Interviewer: The target is the cyclin-dependent kinases regulatory subunit from Mesangiospermae.

Target sequence: MGQIQYSDKYFDDTFEYRHVVLPPDTAKLLPKNRLLSENEWRAIGVQQSRGWVHYAIHRPEPHIMLFRRTLNYQQPQQQQENHAQNVLAK

Starting binder: NLSPREQAVIVIGELKKAELVEILKKDPKVNKTLILSGIIILEFQIKQAYKKFKNSKSFEEFVSGVQKELSKQVKIIAKKMIAKAAAQ

This is the structural model for those sequences.
Amino acid sequence: MGQIQYSDKYFDDTFEYRHVVLPPDTAKLLPKNRLLSENEWRAIGVQQSRGWVHYAIHRPEPHIMLFRRTLNYQQPQQQQENHAQNVLAK
Amino acid sequence: NLSPREQAVIVIGELKKAELVEILKKDPKVNKTLILSGIIILEFQIKQAYKKFKNSKSFEEFVSGVQKELSKQVKIIAKKMIAKAAAQ
Repeated sequence: MGQIQYSDKYFDDTFEYRHVVLPPDTAKLLPKNRLLSENEWRAIGVQQSRGWVHYAIHRPEPHIMLFRRTLNYQQPQQQQENHAQNVLAK
Repeated sequence: NLSPREQAVIVIGELKKAELVEILKKDPKVNKTLILSGIIILEFQIKQAYKKFKNSKSFEEFVSGVQKELSKQVKIIAKKMIAKAAAQ
């Protein structure tokens, strides 16, 4: 069974970053050469907290999606507790 | 046209990416997906190293700083990818 693999986070002064590696069945759902909206990448099965932006295409391996989010993007603490299920895609 | 510092960081970056690949290939639990993931993270760190040292007072200080930083990052990334592979 192919699962979406979520990278550890990495950072610069402004953003936190993550990439996901899509299995073949999911990767065939990606439109070519186009950035996806939040609703679109959720629809294909990517599960991560709010605020992540599909910001660039990784052309050598197009089944890898590159995401970033501003470091100041924080949910209220009650919402973060309600998102405990996001442990899989932190 | 690329500056001497930009040219240097490209050459250093290619050598460090090759080094990371060689480290990860030695571990049979590390698959191609983890190697690619590690390379993406290292490519990010190469850009950060350029930014960190671009205003060094000499070319020699620039090269030394970038090399030391990327050697550190290769070790960190390799350790994390090996740990991920062992947990699977």

Designer: Nothing here is made or measured; all structures and binding effects are predictions.

Interviewer: The first trial is Gln48Met, on the binder's second helix, where glutamine grazes target Asp12. Does it cost any predicted binding?

Designer: No, binding holds about level. Methionine rests against Asp12, but a nonpolar chain probably gains little beside a carboxylate. The starting design remains our template, the best so far.

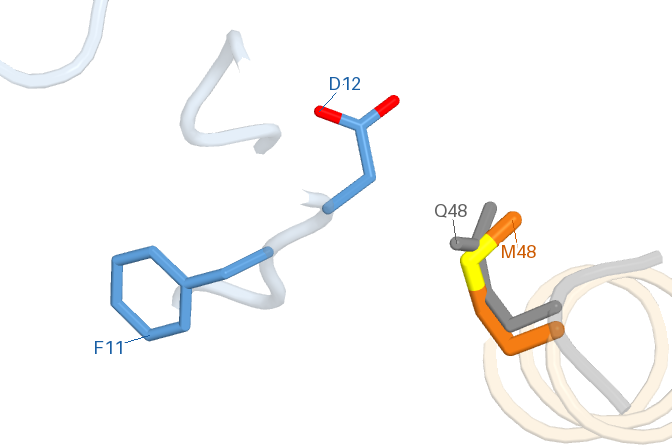
Gln48Met near target Phe11 and Asp12, with the old side chain gray, the new one orange and target residues blue. Throughout, dashed lines are the polar contacts of just the one model drawn; the text follows the consensus of the predictions, so the two can differ.

Interviewer: Binder Met81, on the third helix, has no steady target contact. If I introduce Met81Gln, does predicted binding go down?

Designer: No, it goes up, and this becomes the template. Glutamine makes no lasting contact either, so the interface doesn't explain the gain.

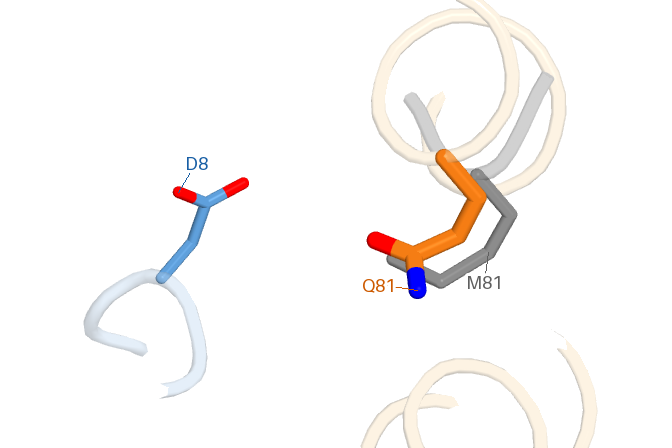
Met81Gln with target Asp8.

Interviewer: Asn31 sits in a binder loop, off the interface. Good or bad for predicted binding: Asn31Ser?

Designer: Neither, so we keep asparagine. Serine is also small and polar, and also stays clear of the target.

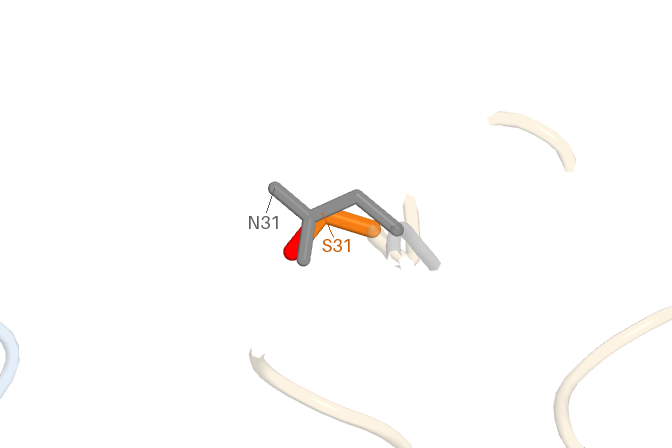
Asn31Ser, with no target residue close enough to show.

Interviewer: Lys84, on the third helix, forms a salt bridge with target Asp8 and a hydrogen bond to the backbone of target Tyr6. True or false: Lys84Ser would boost predicted affinity.

Designer: False; it goes down, and lysine stays. Serine only brushes Asp8, and is probably too short to bond with this loop.

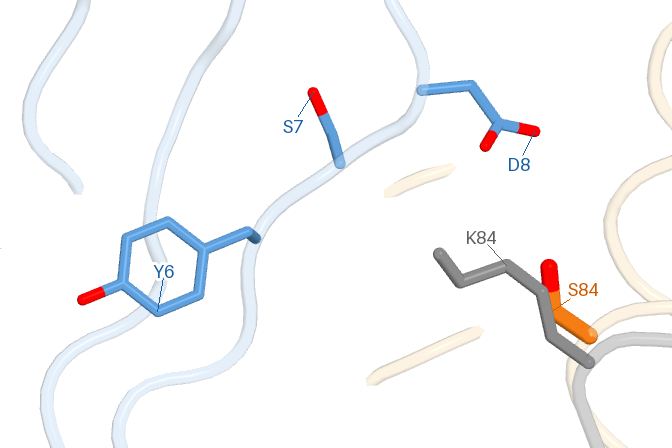
Lys84Ser with target Tyr6, Ser7 and Asp8.

Interviewer: Ile39 is on the second helix but doesn't engage the target. Does Ile39Val cost us anything?

Designer: No, modelled binding is about the same, and the template stands. Valine makes no steady contact either, so the missing carbon apparently matters little.

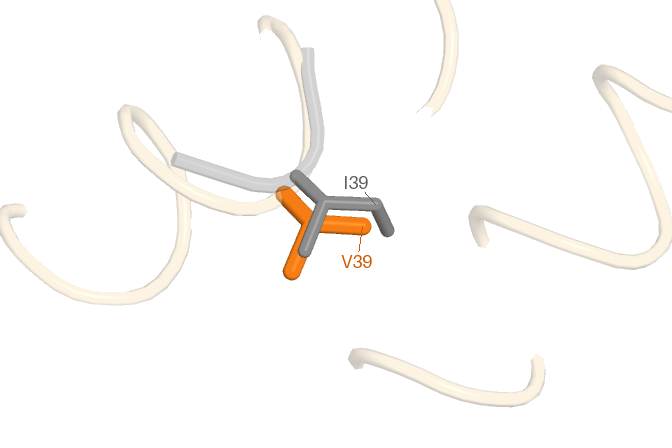
Ile39Val, with no target residue within drawing range.

Interviewer: Ser37, on that helix, nestles against target His19 and hydrogen-bonds to it, including through a backbone atom. With Ser37Asn, does predicted binding fall?

Designer: Yes, sharply, so serine stays. Asparagine still hydrogen-bonds to His19, but the backbone bond and close packing disappear. Binder Thr33 also loses target Val21, and Lys84 loses its bond to Tyr6. The larger side chain may push the helix off this strand.

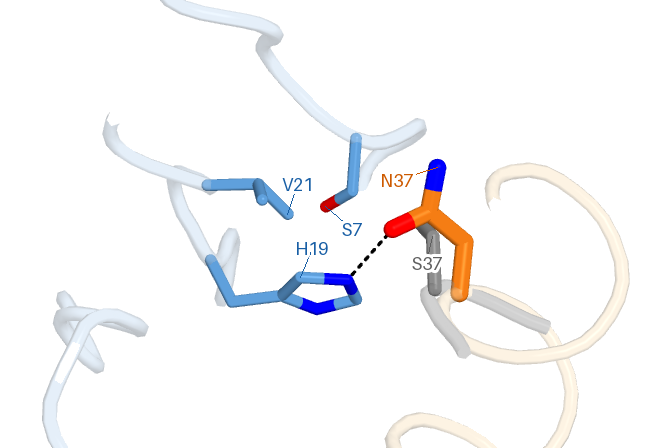
Ser37Asn with target Ser7, His19 and Val21.

Interviewer: Phe44, further along the helix, lies against target Tyr10, Phe11, Asp12 and Tyr17. Good or bad: Phe44Glu?

Designer: Very bad for predicted binding, and we drop it. The binder no longer has a reliably modelled placement. The likely cause is losing a hydrophobic ring in an aromatic patch while putting negative charge beside Asp12.

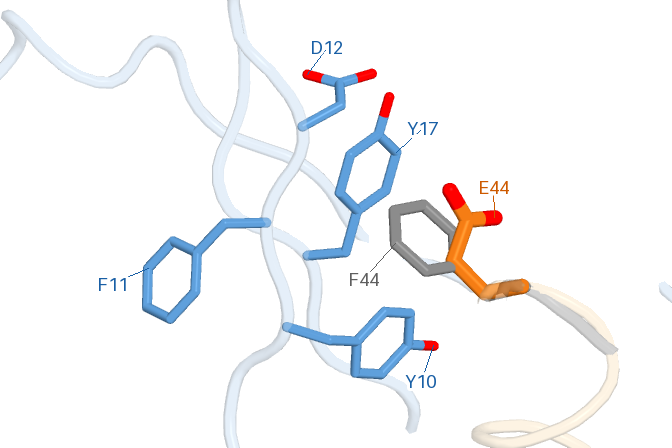
Phe44Glu, laid onto the earlier design's pose, with target Tyr10, Phe11, Asp12 and Tyr17.

Interviewer: Thr33, early in the second helix, touches target Gln5 and Val21. True or false: Thr33Ile would raise predicted affinity.

Designer: False; it stays roughly level, and we keep threonine. Isoleucine touches the same residues, suggesting that a branched shape serves here with or without a hydroxyl.

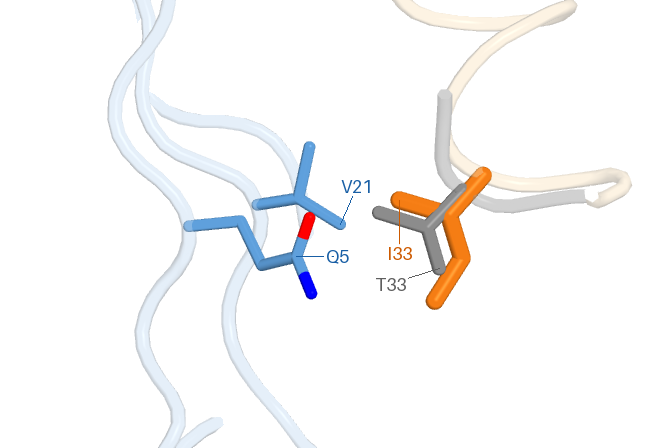
Thr33Ile with target Gln5 and Val21.

Interviewer: Ile40, midway along that helix, fits against target His19, His58 and Ile64. Does Ile40Tyr cost any binding?

Designer: Yes, a great deal is predicted to be lost, so isoleucine stays. It becomes uncertain where the binder sits at all. Tyrosine's rigid ring is probably too bulky for this pocket.

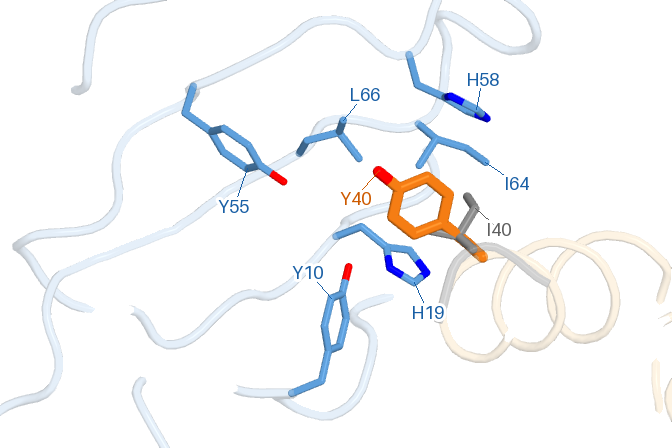
Ile40Tyr with target Tyr10, His19, Tyr55, His58, Ile64 and Leu66.

Interviewer: The binder's Val11, on its first helix, is away from the interface. If I introduce Val11Lys, does predicted binding drop?

Designer: No, it rises, and the template now carries Lys11. It has no steady target contact to explain that. Lysine generally favors helices more than valine does, which might help the binder's own fold.

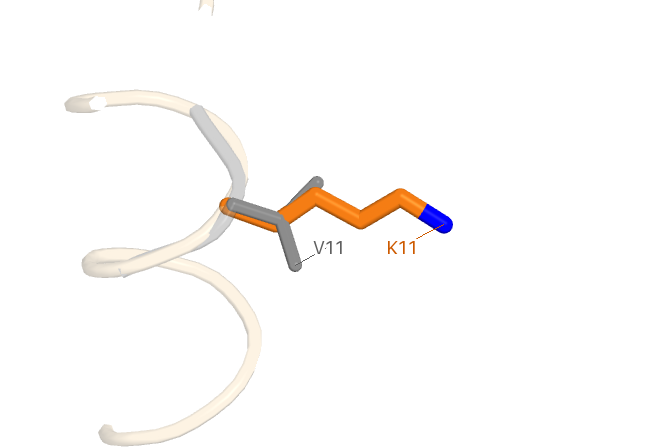
Val11Lys, with no target residue near enough to draw.

Interviewer: Back to Ile40 and its contacts with target His19, His58 and Ile64. Good or bad: Ile40Leu?

Designer: Bad for predicted binding, so we leave it out. Leucine keeps those contacts and even reaches target Leu66. It is the same size as isoleucine but branches differently, so shape seems to matter more than added contact.

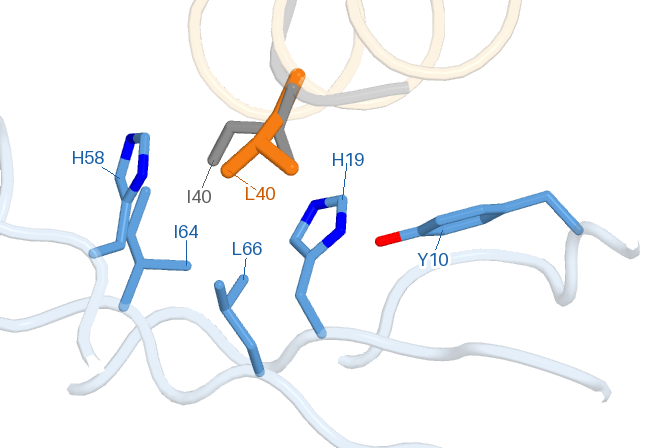
Ile40Leu with target Tyr10, His19, His58, Ile64 and Leu66.

Interviewer: True or false: Ile40Met, in that same pocket, would boost predicted affinity.

Designer: False; it declines, and Ile40 remains. Methionine touches the same target residues as isoleucine, so contacts alone don't account for it. Isoleucine's branch near the backbone may give a firmer fit than a flexible chain can.

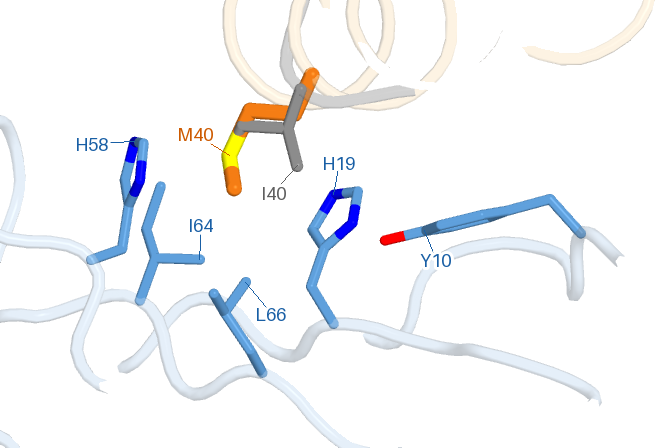
Ile40Met with target Tyr10, His19, His58, Ile64 and Leu66.

Interviewer: The template still has Gln48, just skimming target Asp12. Does the substitution Gln48His cost us anything?

Designer: Yes, predicted binding falls steeply, and we discard it. Histidine leans on Asp12, but so does methionine without harm, so that contact doesn't explain the loss. A rigid ring may sit awkwardly here.

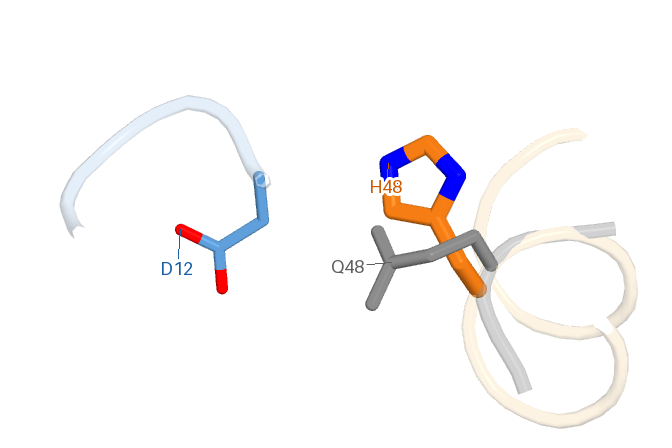
Gln48His with target Asp12.

Interviewer: And if I replace that lightly touching glutamine through Gln48Asn, does predicted binding go down?

Designer: No, it holds about steady, and the template is unchanged. Asparagine hydrogen-bonds to the backbone of target Phe11. At the interface's edge, that bond may merely replace one to water.

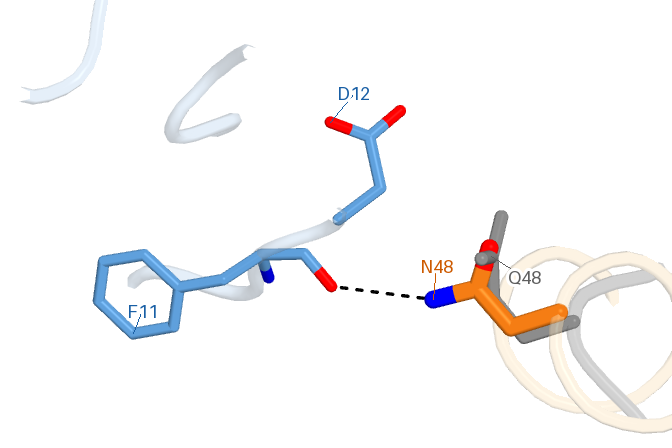
Gln48Asn with target Phe11 and Asp12.

Interviewer: Gln81 has no lasting hold on the target. Good or bad: Gln81Met, restoring the original residue?

Designer: Bad for predicted binding, so glutamine stays. Methionine makes no steady contact, while binder Leu36 loses touch with target Ile64. Both directions of this swap favor glutamine, perhaps through an indirect effect on how the helices sit.

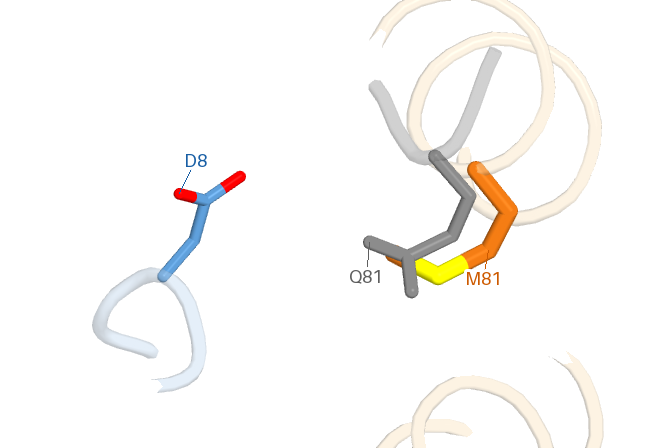
Gln81Met with target Asp8.

Interviewer: Lys84 still pairs with target Asp8 and bonds to the Tyr6 backbone. True or false: Lys84His would increase predicted affinity.

Designer: False; it stays about level, and we retain lysine. Histidine gives up the Tyr6 bond but lies against Asp8 and hydrogen-bonds to it. Taken with serine's result, this suggests that reaching Asp8 with a polar group matters more than a full salt bridge.

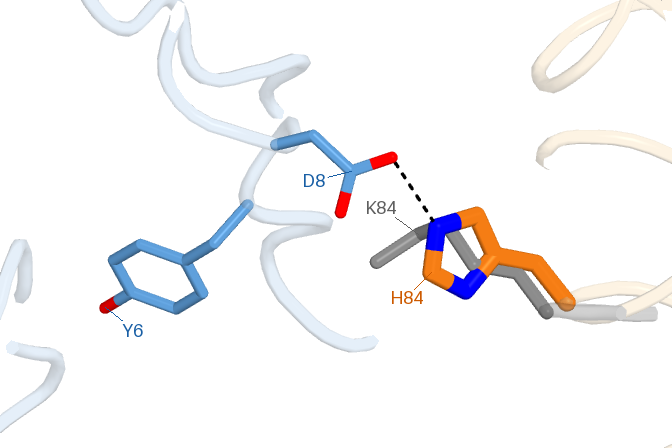
Lys84His with target Tyr6 and Asp8.

Interviewer: Phe44 still covers target Tyr10, Phe11, Asp12 and Tyr17. Does Phe44Val cost any predicted binding?

Designer: Yes, binding is lost, so phenylalanine stays. Valine reaches only Tyr10 and Tyr17. Elsewhere, binder Ile40 gains target Leu66, Gln45 bonds to the Phe11 backbone and Gln48 settles against Asp12, while Leu36 loses Ile64 and Lys84 loses its Tyr6 bond. The binder seems to shift without making up for the missing ring.

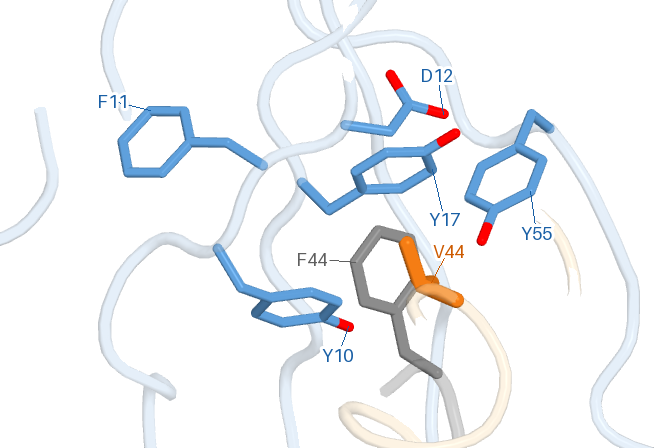
Phe44Val with target Tyr10, Phe11, Asp12, Tyr17 and Tyr55.

Interviewer: Lys79, on the third helix, makes no steady target contact. If I introduce Lys79Glu, does predicted binding go down?

Designer: No, it improves, giving a new template. Glutamate also stays off the target, so contacts offer no explanation. It might ease repulsion among this helix's many lysines.

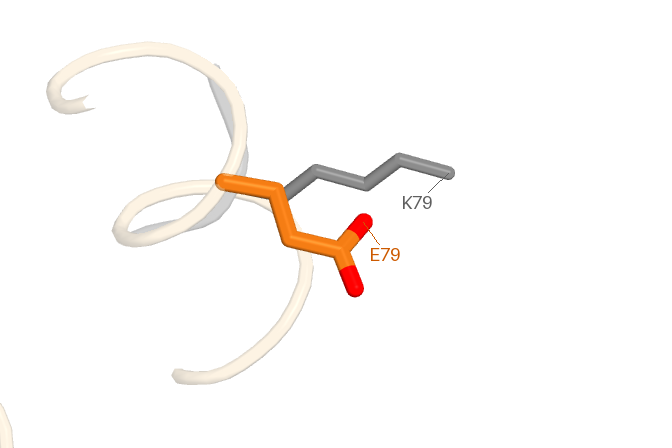
Lys79Glu, with no target residue close enough to draw.

Interviewer: Which design is best overall?

Designer: The one carrying Val11Lys/Lys79Glu/Met81Gln. It is predicted to bind far better than the start, with a confidently modelled interface. Its sequence is: NLSPREQAVIKIGELKKAELVEILKKDPKVNKTLILSGIIILEFQIKQAYKKFKNSKSFEEFVSGVQKELSKQVKIIAEKQIAKAAAQ

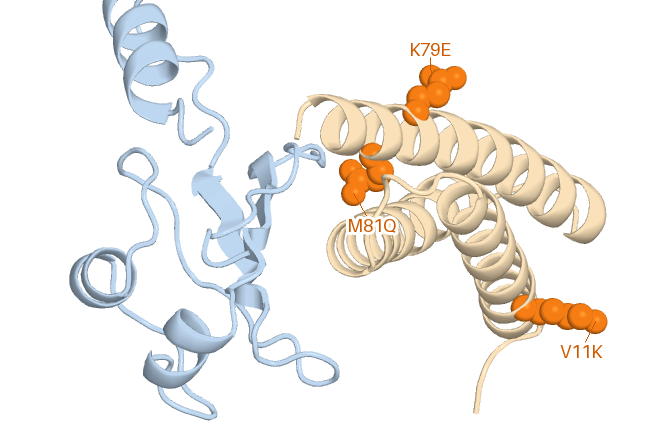
The final complex, with the target pale blue, the binder pale orange and side chains that differ from the start as orange spheres.

Interviewer: What does this target want from a binder?

Designer: The predictions favor a helix lying across its strands and neighboring loops. They favor a small polar serine at binder position 37 against target His19, isoleucine at 40 among His19, His58 and Ile64, and a large hydrophobic ring at 44 over Tyr10, Phe11, Asp12 and Tyr17. Position 84 does best with a polar side chain that reaches target Asp8, either lysine or histidine.

Around these, position 33 accepts threonine or isoleucine against target Gln5 and Val21. Binder Leu36 meets Glu61 and Ile64, Ile41 meets Tyr10 and His19, and Gln88 hydrogen-bonds to Gln5, though no trial varies them.

The predictions argue against enlarging Ser37, reshaping Ile40, shrinking or charging Phe44, cutting Lys84 down to serine, or placing histidine at 48. They favor preserving that interface and using polar or charged residues at positions 11, 79 and 81, where every gain arises without steady contact with the target.